Designing a nanobody against RfaH

RfaH is a bacterial transcriptional activator that helps RNA polymerase read through long operons. The site considered here is a largely hydrophobic surface built from strands, loops and a helix.

Target sequence: MKHWYVVYTQANGENLAALHLRRQGYEVYLPRYSKVVSHARYLKKVLRPLFQRYLFVSLDIETELWRSINNTLGVTHLVSGGDKPVPVPDSIVEQLQSREDDYGLIPLAEPRFTPGQQLEVVDGPLALSNVLFKKLTDNERVVVLIELLGREVQATIPIKSVAAA

Starting nanobody: EVQLVESGGGLVQAGGSLRLFCAASGFTFSESPMAWLRQAPGKRREWVALISSTGFSVYADSVKDRFTISRDNAKNTVSLQMNSLKPEDTAIYFCARWDPSGRLLWGQGTQVTVSS

Modelled complex:
Amino acid sequence: MKHWYVVYTQANGENLAALHLRRQGYEVYLPRYSKVVSHARYLKKVLRPLFQRYLFVSLDIETELWRSINNTLGVTHLVSGGDKPVPVPDSIVEQLQSREDDYGLIPLAEPRFTPGQQLEVVDGPLALSNVLFKKLTDNERVVVLIELLGREVQATIPIKSVAAA
Amino acid sequence: EVQLVESGGGLVQAGGSLRLFCAASGFTFSESPMAWLRQAPGKRREWVALISSTGFSVYADSVKDRFTISRDNAKNTVSLQMNSLKPEDTAIYFCARWDPSGRLLWGQGTQVTVSS
């Protein structure tokens, strides 16, 4: 019966290990998230392993030749408790998989903004303004309320352009 | 030397709450995933919760929505908030991590006993 097991990879070797394990015919799960990083004066999204240096492999350790995993390029060790690999409950892997978005990425715990919460705008033409959170419009934008010239005005701005005040 | 020291266990009535703590030292805590395991008398050690270095958490089905794992990377601690405790939650609870050799390591454990 197949179970999920943990593989410890070489530093920055998660994608390499996943590639070569899959080429050997193993079922592999490498949960990843996106992170916005500053690069030469602009922001970009990069993909990162959710668990640095770890991935999951589905094995039946009673019928499969699992010792070859330790010899796979990018792999350091199959995680063990003594002489045997230690399984992870399938429900943990299933929870990770069920939390993937449409792009196969795990959303990090987003800051939860409540309606009426004060936020600060951190870039763009409204930078340094204090605004009130109203709602999300999608996964990348928020509707905020801004006081301009004594009037309350709605604006839609990128969620990355705001922080809790 | 890696050390994982659990605390906060005790006796509690069914429906009650406890908060467990784990003090970690001897490794780069902020980069390591952490877990809680438990072992009931006569049963195998089982996973309870897992938390990534960035704070993303997953739970065993039996404790989902009742338990919350959290971490404080500044204090090198992991905690487990346990609500709505049931007699079947009675176990020794262990704080755990994977070490660089690929072995799963855990501490001495802390006893949680839930009376009906």

Numbering runs sequentially along each chain, without an antibody scheme, and every swap is in the binder. Nothing here is measured in a lab: structures and outcomes alike are computed by a structure prediction model. Each variant is built on, and compared with, the running best.

What does S52I+S101T+G102R do? Binder S52 rests on target L50 and F51, S101 grazes target H77, and G102 shares a backbone hydrogen bond with target S80.

Prediction: Computed binding goes down, with no reliable pose. All three side chains grow, so crowding is plausible, but no single swap can be blamed.

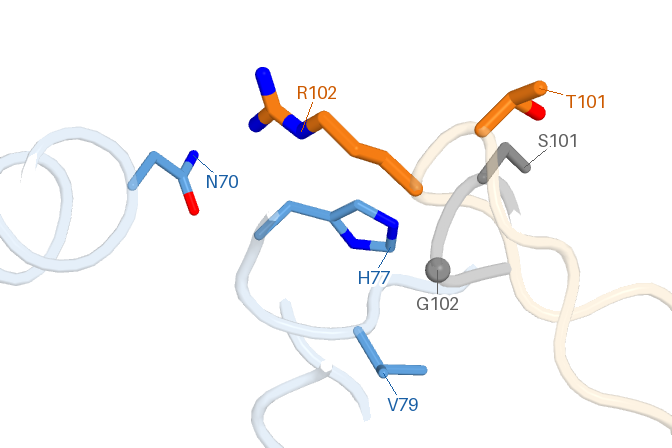
G102R and S101T near target N70, H77 and V79, with old side chains gray, new ones orange and target residues blue. Each close-up shows one of several predicted models, with close polar atoms joined by dashes; the text follows the consensus of the predictions, so the two can differ.

How about L50V+I51W? In CDR2, binder L50 packs against target F51, which binder I51 only brushes.

Prediction: Computed binding goes down sharply, and the pose is uncertain. Valine may be too short to cover the aromatic ring, or tryptophan too large for its place.

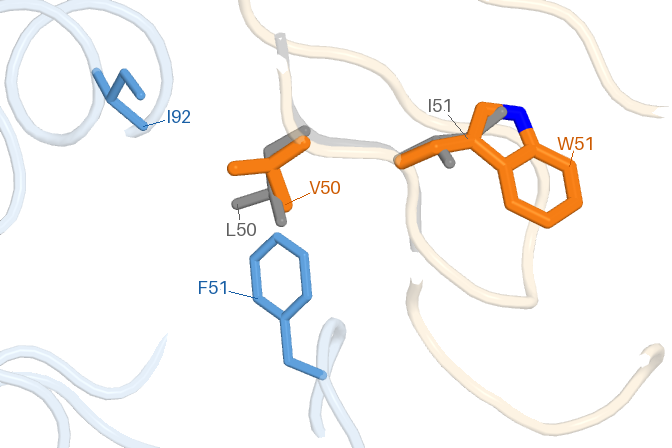
L50V and I51W with target F51 and I92.

What follows from L50Y+Y59F+D99F? Besides the leucine on target F51, this alters Y59, whose backbone bonds to target Q95, and D99, which skims target Y54.

Prediction: Computed binding goes far down. Without a dependable pose, we can only suspect that the new rings at 50 or 99 do not fit.

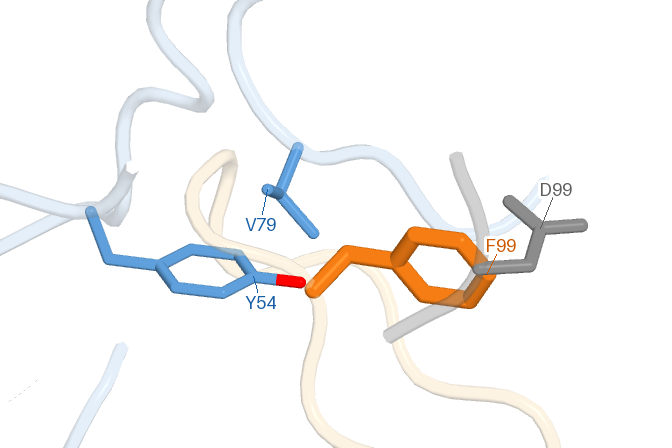
D99F beside target Y54 and V79, with the variant laid onto the earlier design's pose.

And S52A+F56P+V58F? All lie in CDR2: S52 meets target L50 and F51, binder F56 spans target L50, L96, R99 and I106, and V58 sits on the target helix at I92, Q95 and L96.

Prediction: Down goes computed binding, leaving no trustworthy pose. Proline may distort the backbone, and phenylalanine may crowd the helix.

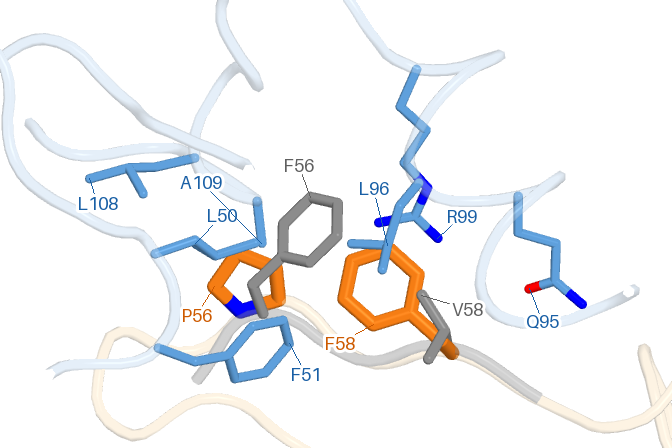
V58F and F56P among target L50, F51, Q95, L96 and R99.

What about S52L alone, replacing the serine that lies against target L50 and F51?

Prediction: Computed binding goes down steeply, and the model cannot place the binder with confidence. Greasy neighbours might seem to invite leucine, but there is probably too little room, as the isoleucine variant also suggests.

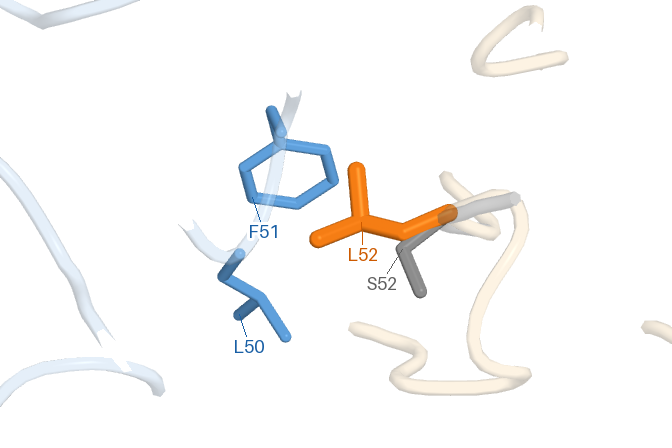
S52L at target L50 and F51, with the variant laid onto the earlier design's pose.

Where does F56V+L104F lead? Binder F56 covers target L50, L96, R99 and I106, while L104 in CDR3 lightly touches target V79, S80 and V86.

Prediction: Computed binding goes up, and this becomes the running best. V56 keeps target L50 and I106, and F104 packs on target V79 and V86. Binder T54 also gains target Y33, and G102 a backbone hydrogen bond to target H77. The smaller valine may let CDR2 settle while the new ring covers hydrophobic surface, though their shares cannot be separated.

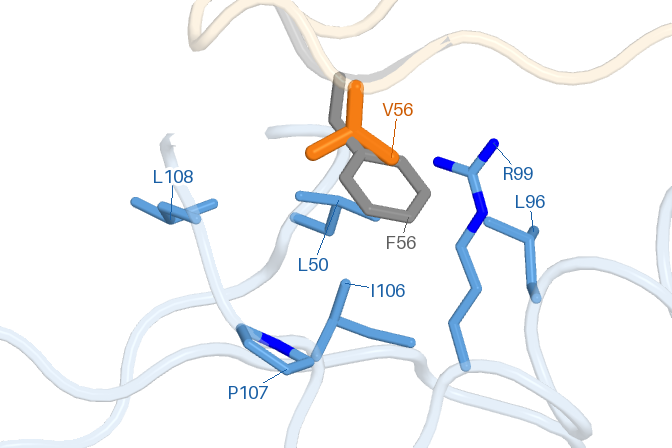
F56V with target L50, L96, R99 and I106.

Does S101G matter? This CDR3 serine just reaches target H77.

Prediction: Computed binding holds level, so the running best stays. Glycine makes the same faint contact, suggesting that the serine side chain contributes little.

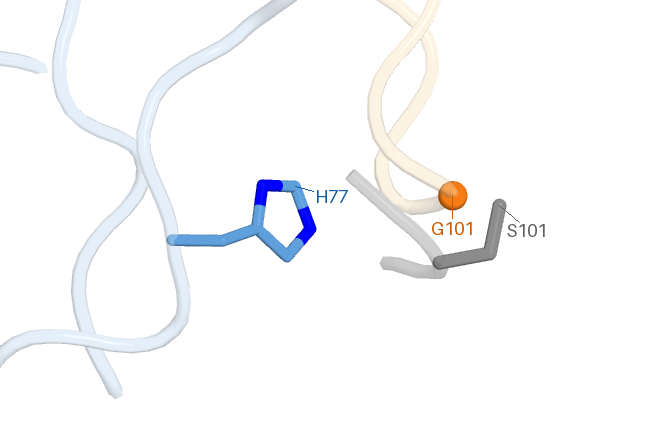
S101G beside target H77.

What comes of Y59F+D99S? Binder Y59 bonds through its backbone to target Q95, and D99 grazes target Y54 and H77.

Prediction: Computed binding is about the same, and the swaps are not kept. F59 retains the hydrogen bond, which needs no side-chain hydroxyl, and S99 still brushes target Y54. Neither seems to cost much, which shifts suspicion for the earlier L50Y+Y59F+D99F result toward its other two swaps.

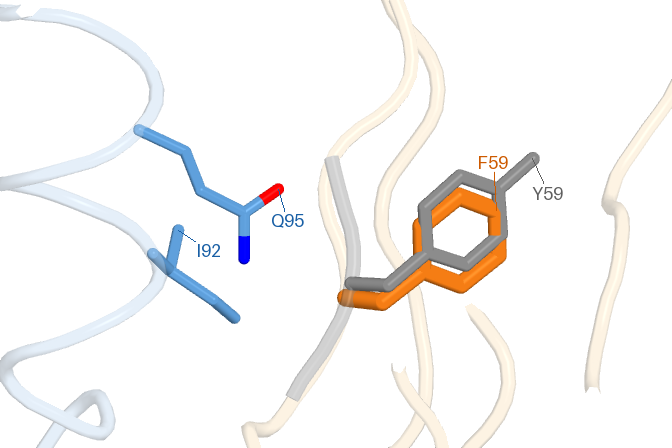
Y59F near target I92 and Q95.

What happens with E31S+W98L+R103E? Binder W98 packs on target V6, Y54 and V79, with a backbone hydrogen bond to Y54. E31 and R103 only skim target Q52 and S80, respectively.

Prediction: Computed binding hardly moves, and the running best stands. L98 loses target V6 but keeps the rest, while S31 and E103 remain marginal. Leucine apparently does most of the tryptophan's job.

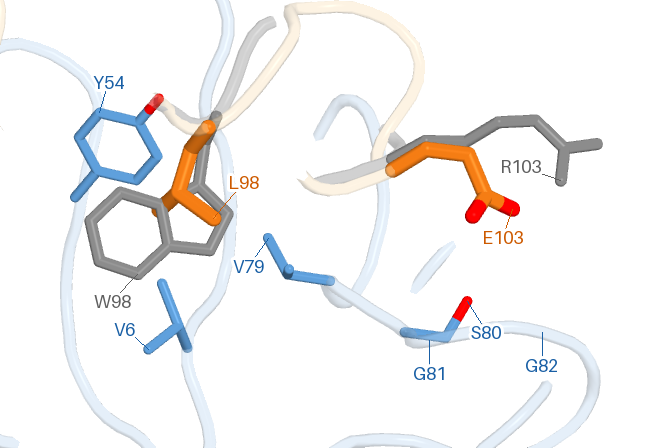
W98L and R103E with target V6, Y54, V79 and S80.

And P33A+W98L+R103E? The same two CDR3 swaps now accompany one in CDR1, where binder P33 presses on target F51 and Y54.

Prediction: Computed binding goes up greatly, giving a new running best. A33 packs only on target F51, L98 only on target Y54, and E103 brushes target H77. Binder W47 gains target V86, and P100 gains target Q52 and a backbone hydrogen bond to R53, while G102 loses its bond to H77. Comparison with the previous variant points to A33, perhaps because it lets the loops reseat, but alanine may need its companion swaps.

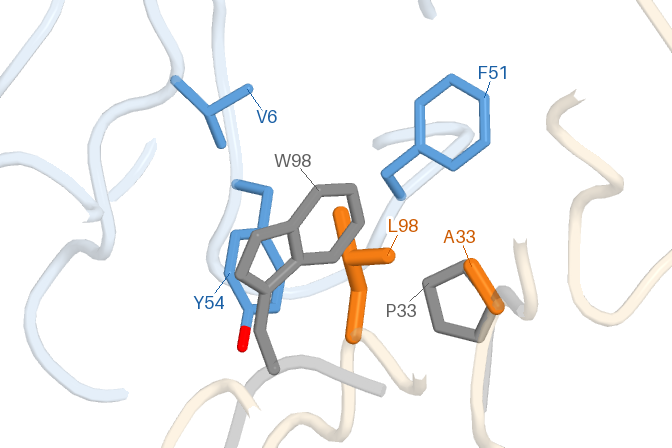
W98L and P33A at target V6, F51 and Y54, with the old binder laid onto the new pose.

What if V56F+L98W restores both original rings? Binder V56 currently touches target L50, R99 and I106, and L98 touches target Y54.

Prediction: Computed binding goes a long way down. The rings reach more residues, adding target L96 and L108 at position 56 and target V6, F51 and F56 at position 98. Yet binder W47 loses target P89, and V58 loses target I92. The bulk may shift the whole binder, so more local contact need not mean a better fit.

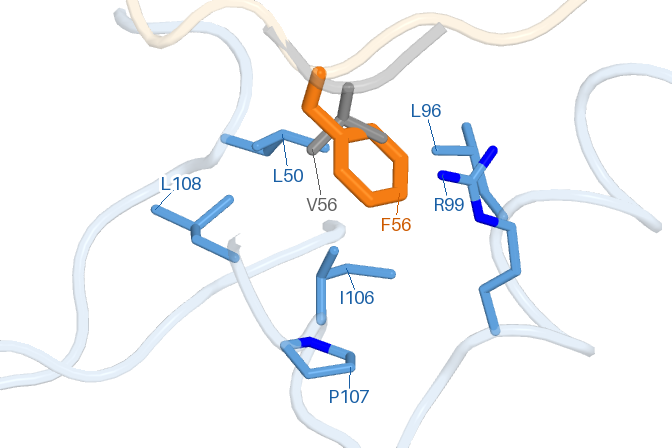
V56F among target L50, L96, R99, I106 and L108.

What does I51L bring? Binder I51 has only a glancing contact with target F51.

Prediction: Computed binding goes up, and L51 joins the running best. Leucine touches target F51 just as lightly, and binder W47 loses target V86. The contacts do not explain the gain, which may arise within the nanobody.

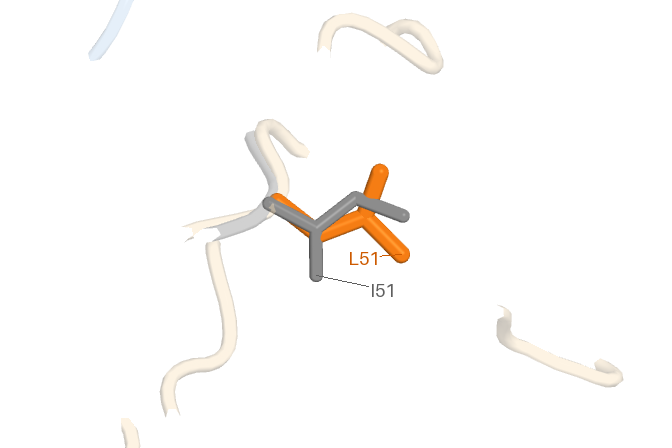
I51L, with no target residue close enough to be drawn.

How does L50Q+V58A+L98Q fare? Binder L50 covers target F51, V58 meets target I92, Q95 and L96, and L98 lies on target Y54.

Prediction: Computed binding goes down heavily, with no credible pose. Two hydrophobic contacts turn polar and a third shrinks, which probably suits this oily surface poorly.

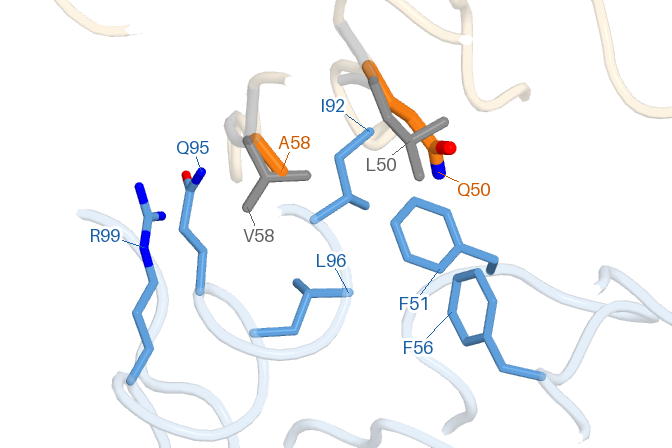
V58A and L50Q near target F51, I92, Q95 and L96, with the variant laid onto the earlier design's pose.

What about V58G+F104W? Binder V58 sits on target I92, Q95 and L96, while F104 packs on target V79 and now bonds through its backbone to target Y54.

Prediction: Computed binding goes down. G58 scarcely reaches target I92 and Q95, and W104 keeps V79 but loses the hydrogen bond. Other contacts shift too, with binder W47 leaving target V6. Lost packing on the helix is a likely cost, though the larger ring may contribute.

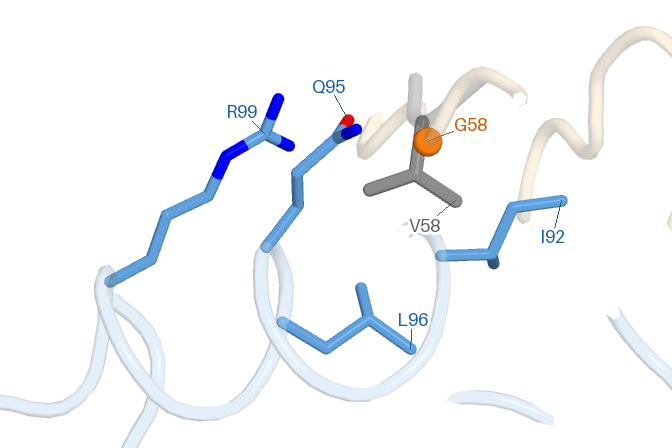
V58G facing target I92, Q95, L96 and R99.

Where does L50N+E103N take us? Binder L50 packs on target F51, and E103 by now rests on target Y8.

Prediction: Computed binding goes down sharply, and no pose is convincing. A polar amide seems a poor partner for that phenylalanine. Every variant replacing binder L50 has fared this way, although none changed it alone.

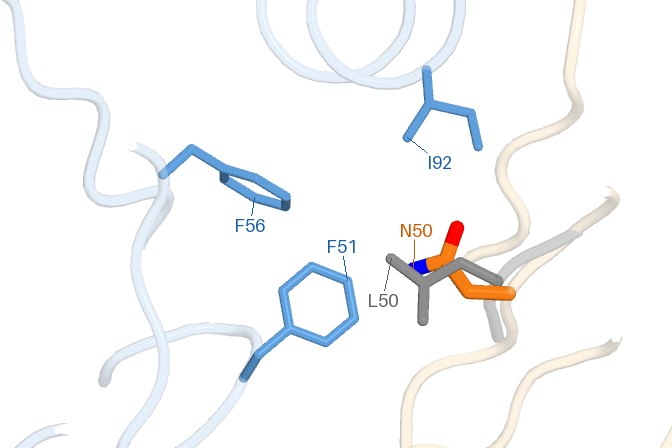
L50N near target F51, F56 and I92, with the variant laid onto the earlier design's pose.

What does T54I do? This CDR2 threonine lies against target Y33 and L108.

Prediction: Computed binding goes down. I54 keeps both contacts and adds target L50, so the contacts alone do not explain the drop. Threonine's hydroxyl or smaller size may suit the loop.

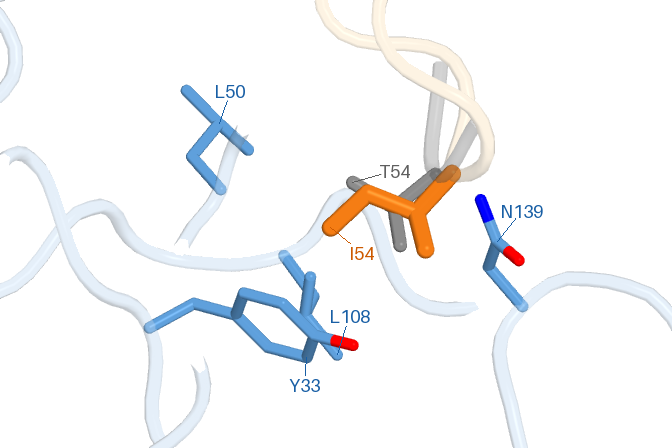
T54I with target Y33, L50 and L108.

The overall best carries P33A+I51L+F56V+W98L+R103E+L104F. Its computed binding is far above that of the starting nanobody, and its modelled interface is confident.

Final sequence: EVQLVESGGGLVQAGGSLRLFCAASGFTFSESAMAWLRQAPGKRREWVALLSSTGVSVYADSVKDRFTISRDNAKNTVSLQMNSLKPEDTAIYFCARLDPSGEFLWGQGTQVTVSS

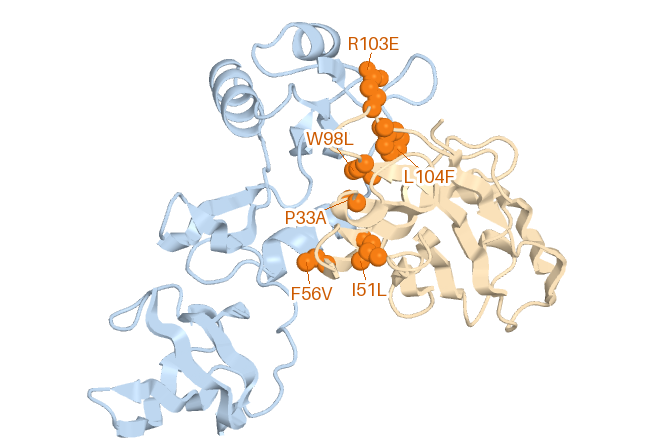
The whole final complex, with the target pale blue, the binder pale orange and the side chains that differ from the start as orange spheres.

So what does RfaH want from a binder? The predictions favor modestly sized side chains around target F51: leucine at binder 50, serine at 52 and alanine at 33. They favor valine at binder 58 against target I92, Q95 and L96, valine at 56 against target L50, R99 and I106, and threonine at 54. In CDR3, they favor leucine at 98 on target Y54 and phenylalanine at 104 on target V79. Several of these preferences rest on combined swaps, while leucine at 51 helps on its own for unclear reasons.

Framework W47 adds packing on target V6, V88 and P89, and the backbones of binder 57, 59, 100, 102 and 104 supply hydrogen bonds. Positions 59, 99 and 101 appear to tolerate the mild swaps tried. The predictions argue against bulk at 52, replacing the leucine at 50, trimming the valine at 58, isoleucine at 54, and large rings at both 56 and 98.